Minibinder design against the Maritimibacter tail terminator

The target is the tail terminator from Maritimibacter, with this sequence: MTHPRKAYRDAVRTALSAHADLSGVAACRAWALPKNDEELPAFTVVTRDERAEMDTGDNASRNVELAVVLKCAGGDEIEDTLDGYSEAIEAVVIDVLDSWPTELPFYQVTRVLTQVEGGSKKRIGTLEIHFAITRYADEGAQS

The starting design is a 78-residue minibinder: SKIRILFFELLKEYKKLEAAKSEDEKRKIAKIVYDKTKEVFEGTGHDEIINLAEEMLNPKEGKIKMNRKVLNAIFNQL

Predicted structure:
């Protein structure tokens, strides 16, 4: 039995690894990505937070934050490179969630963060995309 | 609110759609989804949501298929 958070991470990591626009990007299972530019570009998929909520309509829900973090090395066009990765990652994650086999996850992109560090000769770009994934109690599966 | 009531009504309809065995049954469910979505969102500036529901009812391929984008767009209006 796979925990739902692990199932989301595994499915997203697998789909990102298989996508043509990310073919040169290494998939990491680590929370932290490598700092050495010879090991870049690389991405990881993490679930950092989950909240349980009950609203006034008696609808219990679970809200999972899933983040995709990517680092790459580059030059003057690094922001354009990160934007391209951002578009590919969003499309892949949304497709995974739209196709989810067992439940109806609801989702929203909640944050896209880009950071660029380094001097004119070598720059390291970091892209972090956050998805809020909401699951409601599975009342229809009780039968 | 109207949108929250709609969302949970449509969540039940989507479960019926997933279980449906015939195109006739699927079309009836897709019509319910479209009609209820239009009733709530018409005139609110969210024609894109109504259009998604219409596309599910009138698919280019002719076969009714579940479109999770409709229900997710409504979810994002809660």
């Amino acid at each position: 039995m796979t925990h739902p958070r692990k199932a989301y991470r595994d499915a997203v990591r697998t789909a990102l690894s298989a996508h043509a626009d990310l073919s040169g990007v290494a998939a990491c299972r680590a929370w932290a990505l490598p700092k050495n530019d010879e090991e870049l570009p690389a991405f990881t998929v993490v679930t950092r937070d989950e909240r349980a909520e009950m609203d006034t309509g008696d609808n219990a829900s679970r809200n999972v934050e899933l983040a995709v973090v990517l680092k790459c090395a580059g030059g003057d066009e690094i922001e354009d490179t990160l934007d391209g990765y951002s578009e590919a990652i969003e499309a892949v994650v949304i497709d995974v969630l739209d196709s989810w086999p067992t439940e109806l996850p609801f989702y929203q992109v909640t944050r896209v963060l880009t950071q660029v560090e380094g001097g004119s000769k070598k720059r390291i770009g970091t892209l972090e995309i956050h998805f809020a994934i909401t699951r409601y109690a599975d009342e229809g599966a009780q039968s | 609110s109207k949108i929250r009531i709609l969302f949970f009504e449509l969540l039940k309809e989507y479960k019926k759609l997933e279980a449906a065995k015939s195109e006739d049954e699927k079309r009836k469910i897709a019509k319910i989804v479209y009609d209820k979505t239009k009733e709530v969102f018409e005139g609110t500036g969210h024609d894109e949501i109504i259009n998604l529901a219409e596309e599910m009812l009138n698919p280019k391929e002719g076969k009714i298929k579940m479109n999770r984008k409709v229900l997710n767009a409504i979810f994002n209006q809660l």

All structures and binding outcomes here come from computation rather than experiment.

Design 1. According to the structural model, F8W with F75Y decreases binding relative to the starting design, which is the initial template. In the template, F8 on helix 1 packs against target N59 and Y136, while F75 on helix 4 lies against target F106, T134 and Y136. The variant has no reliable pose. An indole and an added hydroxyl may be hard to fit around the same target tyrosine, but their effects cannot be separated. Neither mutation is kept.

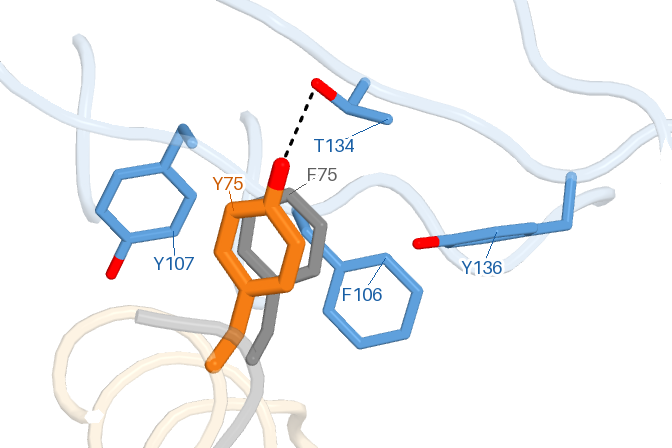
F75Y near target F106, T134 and Y136, with the old side chain in gray, the new one in orange and target residues in blue. These views use one predicted model apiece and draw its polar contacts as dashes; the description keeps to bonds found in a majority of the models.

Design 2. Under R68W and N72Y, predicted affinity goes down. Both positions are on helix 4, where R68 hydrogen-bonds to the backbone of target D98, W100 and E103, and N72 to that of target Y107. The model cannot place this variant with confidence. Bulky aromatics probably struggle to reach backbone groups as the slimmer polar side chains do, though either mutation could be responsible. The template stands.

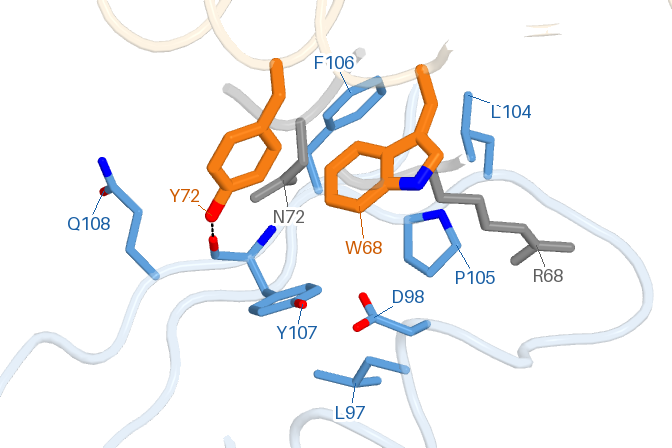
R68W and N72Y beside target D98, L104, F106 and Y107.

Design 3. R4K on the binder leaves predicted binding about level with the template. R4, on helix 1, forms a salt bridge with target D55, and lysine forms it too. A positive charge on a flexible side chain appears sufficient here. With no gain, R4 stays.

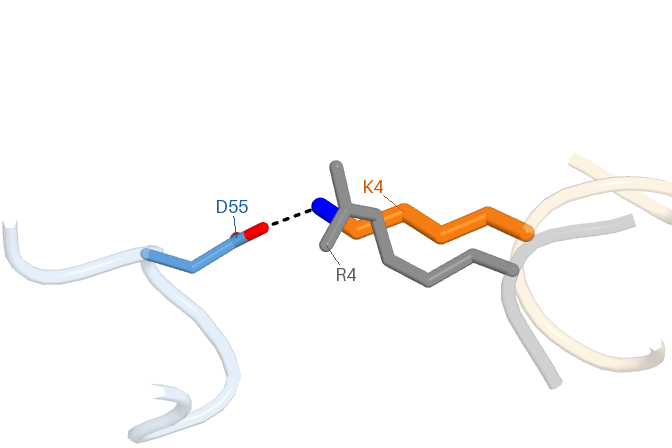
R4K next to target D55.

Design 4. Judged against the template, F8N with N72F confers diminished binding in the model. F8N removes the ring that rests on target N59 and Y136, and N72F removes the amide that bonds to the backbone of target Y107. No dependable pose emerges. Lost packing, lost hydrogen bonding or both could account for this, and the pair is discarded.

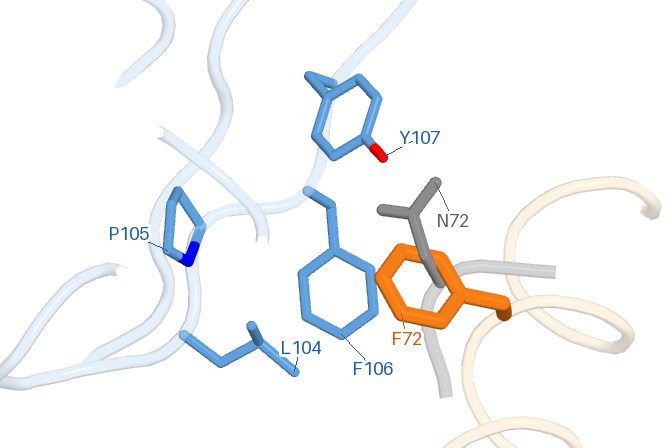
N72F near target P105, F106 and Y107.

Design 5. With K15R and E55K in place, predicted binding rises. K15, on helix 1, has a salt bridge to target D138. Arginine retains it, packs against that aspartate and hydrogen-bonds to the backbone of target Y136, as its broad guanidinium group allows. Binder L11 also gains contact with target Y136. Binder position 55, on helix 3, has no persistent target contact before or after. The new contacts point toward K15R, but the charge reversal may contribute as well. This design becomes the template.

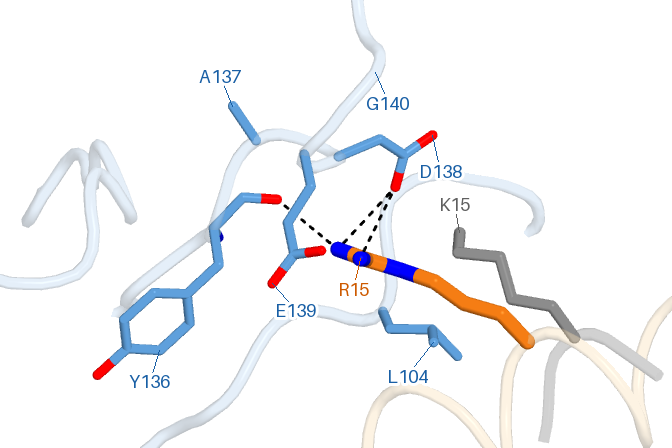
K15R among target Y136, A137, D138 and E139.

Design 6. Evaluating F75V suggests much poorer binding. The F75 ring spans target F106, T134 and Y136, and with valine the model finds no trustworthy pose. Valine is hydrophobic but short, and its branching is unfavorable in a helix, so this patch seems to need the reach and flat face of phenylalanine. F75 is retained.

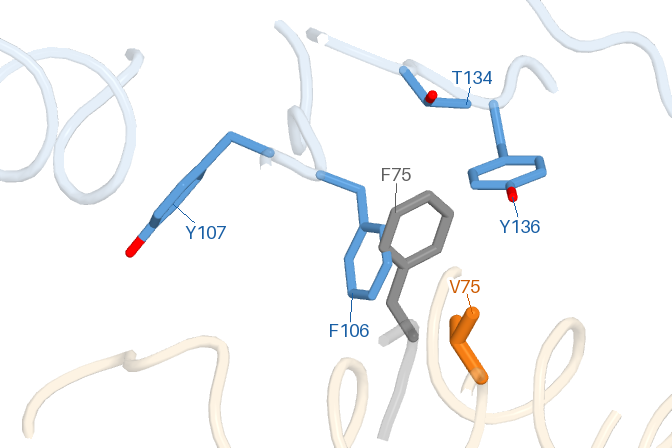
F75V facing target F106, T134 and Y136.

Design 7. According to the structural model, N72L greatly decreases binding. N72 both packs against target Y107 and hydrogen-bonds to its backbone, whereas the leucine variant has no well-defined pose. Leucine is close in size but has no polar group, which suggests that the exposed backbone of this target strand needs a hydrogen-bonding partner. The mutation is dropped.

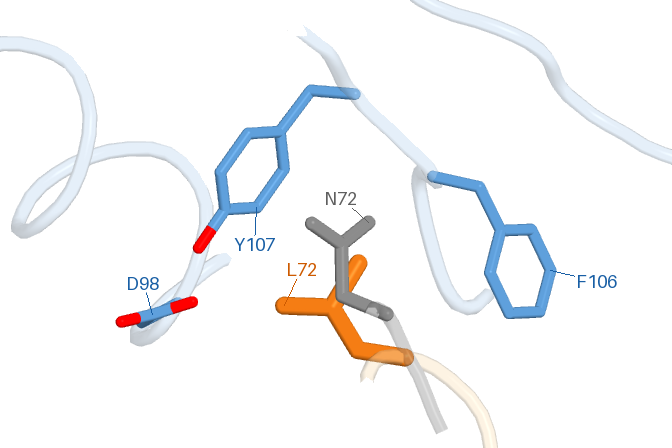
N72L beside target F106 and Y107.

Design 8. Under K69D and N72E, predicted affinity goes down sharply, and the pose becomes uncertain. K69, on helix 4, forms a salt bridge with target D98, which an aspartate would be expected to repel. At position 72, glutamate lacks the hydrogen-bond donor that an amide can offer the backbone of target Y107. Either change could be costly, and neither is carried forward.

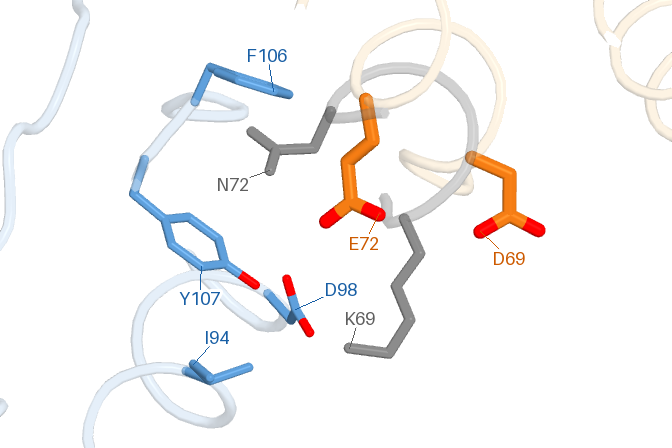
K69D and N72E near target D98, F106 and Y107.

Design 9. R68H on the binder lowers predicted binding relative to the template. In this template, R68 packs against target D98 and L104. Histidine preserves that packing and adds target P105, while binder M66 reaches target L104 and binder N76 hydrogen-bonds to target Q108. These contacts do not explain the decline. One possibility is that the mostly neutral histidine gives up arginine's attraction to the acidic D98. R68 stays.

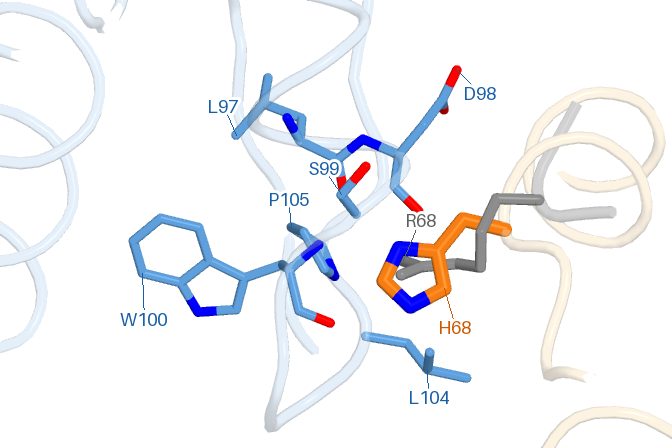
R68H near target D98, L104 and P105.

Design 10. Judged against the template, R68E confers greatly diminished binding in the model. Arginine's packing on target D98 and L104 gives way to a complex with no reliable pose. Glutamate would put a negative charge near D98 and the neighboring backbone carbonyls. Together with the milder loss for histidine, this suggests that the site prefers a positive charge. The template is unchanged.

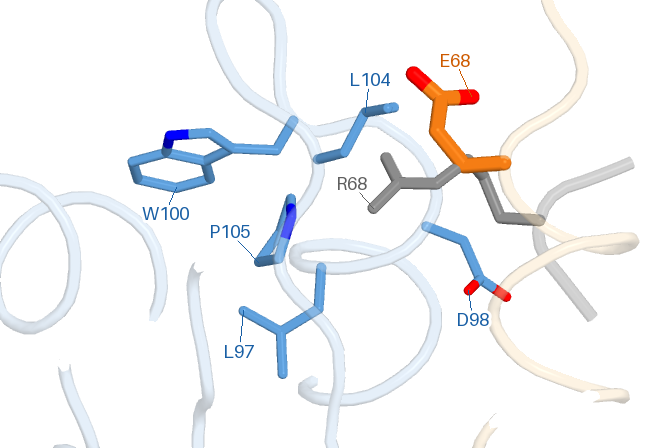
R68E near target D98, W100 and L104.

Design 11. With N72Q in place, predicted binding rises. Glutamine keeps asparagine's packing and backbone hydrogen bond at target Y107, and also packs against target F106. The extra methylene seems to add reach without sacrificing the amide. Elsewhere, binder Y14 meets target L104, binder F75 meets target Q108, and binder R15 bonds to the backbone of target A137, although binder N76 loses its bond to the Y107 backbone. This design becomes the template.

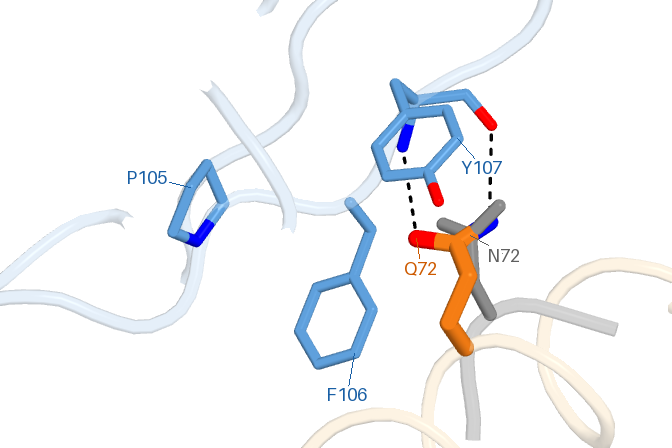
N72Q alongside target P105, F106 and Y107.

Design 12. Evaluating G62D with K63P suggests better binding. Position 62 lies in a loop and position 63 begins helix 4, and neither has a lasting target contact before or after. Binder R68 gains a hydrogen bond to the backbone of target D98, while binder R15 loses its bond to the backbone of target Y136, so the contacts give no clear explanation. Aspartate often caps a helix and proline suits its first turn, so the pair may steady helix 4. Both mutations enter the template.

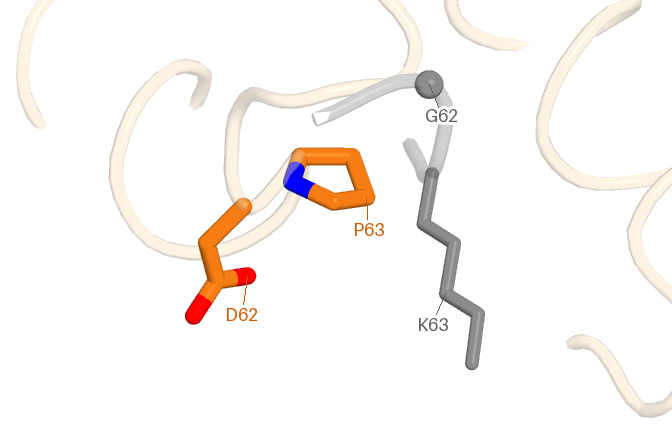
G62D and K63P, with the old binder laid onto the new pose and no target residue close enough to be drawn.

Design 13. According to the structural model, Q72I greatly decreases binding. Isoleucine still packs against target F106 and Y107, but glutamine's hydrogen bond to the Y107 backbone is gone. As with leucine, the likely lesson is that nonpolar contact cannot replace the amide, though isoleucine's branching may also strain the helix. Q72 stays.

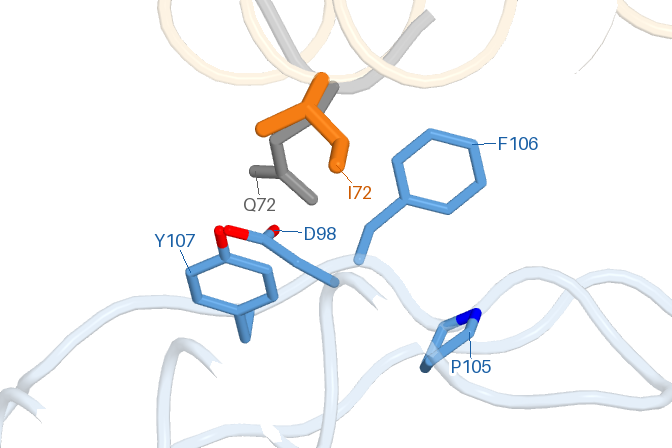
Q72I beside target F106 and Y107.

Design 14. Under L11Q and Y14F, predicted affinity goes down. On helix 1, L11 packs against target F106 and Y136, whereas glutamine reaches only F106. Position 14 contacts target L104 with either ring. A polar residue on the aromatic patch is the more plausible cause, but the loss of the tyrosine hydroxyl is not tested separately. Neither mutation is kept.

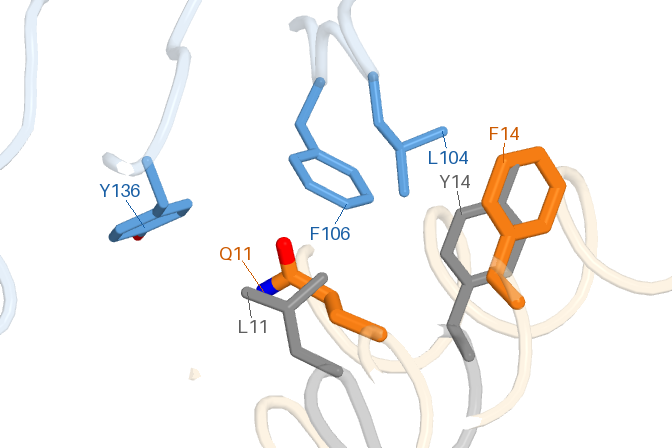
L11Q and Y14F against target L104, F106 and Y136.

Design 15. R4H with F7Y on the binder leaves predicted binding far below the template, with no convincing pose. In the template, R4 pairs with target D55, and F7 packs against target F106 and Y136. Histidine lacks the reach and dependable charge shared by arginine and lysine, while tyrosine may push a hydroxyl into nonpolar surroundings. The share of each is unknown, and both are discarded.

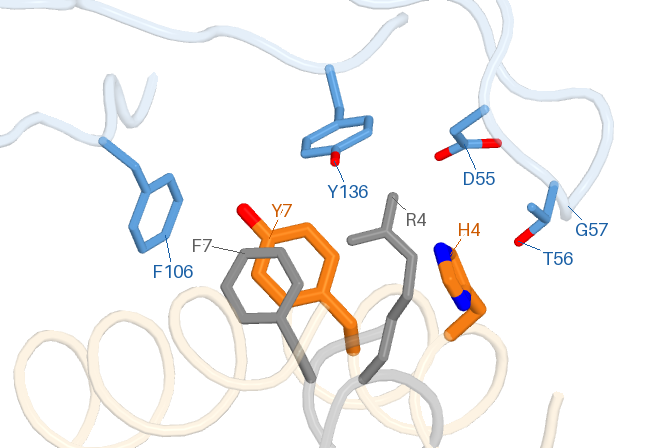
R4H and F7Y near target D55, F106 and Y136.

Design 16. Judged against the template, F8Y with F75S confers greatly diminished binding in the model. Y8 retains phenylalanine's contacts with target N59 and Y136, and adds packing and a hydrogen bond to target D55. S75 touches only target F106, losing target Q108, T134 and Y136. Given the F75V result, the missing ring is the likelier cause, and the effect of F8Y alone remains open. The template stands.

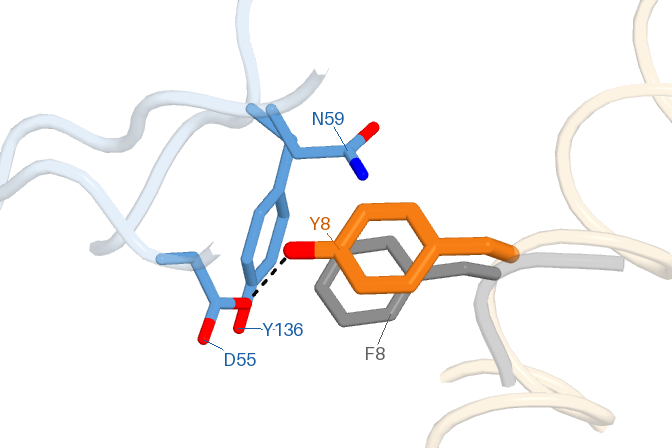
F8Y near target D55, N59 and Y136.

The best design overall is design 12, which carries K15R, E55K, G62D, K63P and N72Q. It has a confidently modelled interface and is predicted to bind far better than the starting design.

Its sequence is: SKIRILFFELLKEYRKLEAAKSEDEKRKIAKIVYDKTKEVFEGTGHDEIINLAEKMLNPKEDPIKMNRKVLQAIFNQL

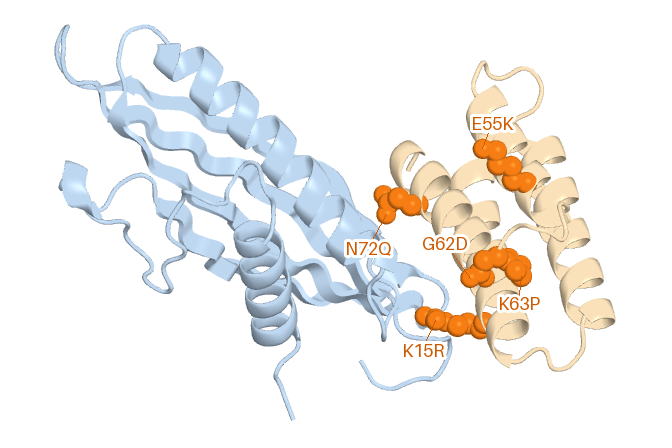
The final complex, with the target in pale blue, the binder in pale orange and side chains that differ from the start as orange spheres.

The predictions favor a binder that covers target F106 and Y136 with hydrophobic side chains, here F7, F8, L11, L71 and F75, with Y14 resting on target L104. The evidence is clearest for phenylalanine at binder position 75, since positions 7, 8, 11 and 14 are changed only in pairs and position 71 is untested. At binder position 72 they favor an amide that bonds to the backbone of target Y107, preferably glutamine.

Around this core, the predictions favor positive charges facing the target's acidic residues: arginine or lysine at binder position 4 for D55, arginine at 15 for D138, and arginine at 68 for D98 and the nearby backbone. Binder K12 also pairs with target E139 in the final model. Away from the interface, D62 and P63 are favored as a pair. The changes to avoid, on these predictions, are a small side chain at binder position 75, a nonpolar one at 72, and an acidic residue or histidine at 68.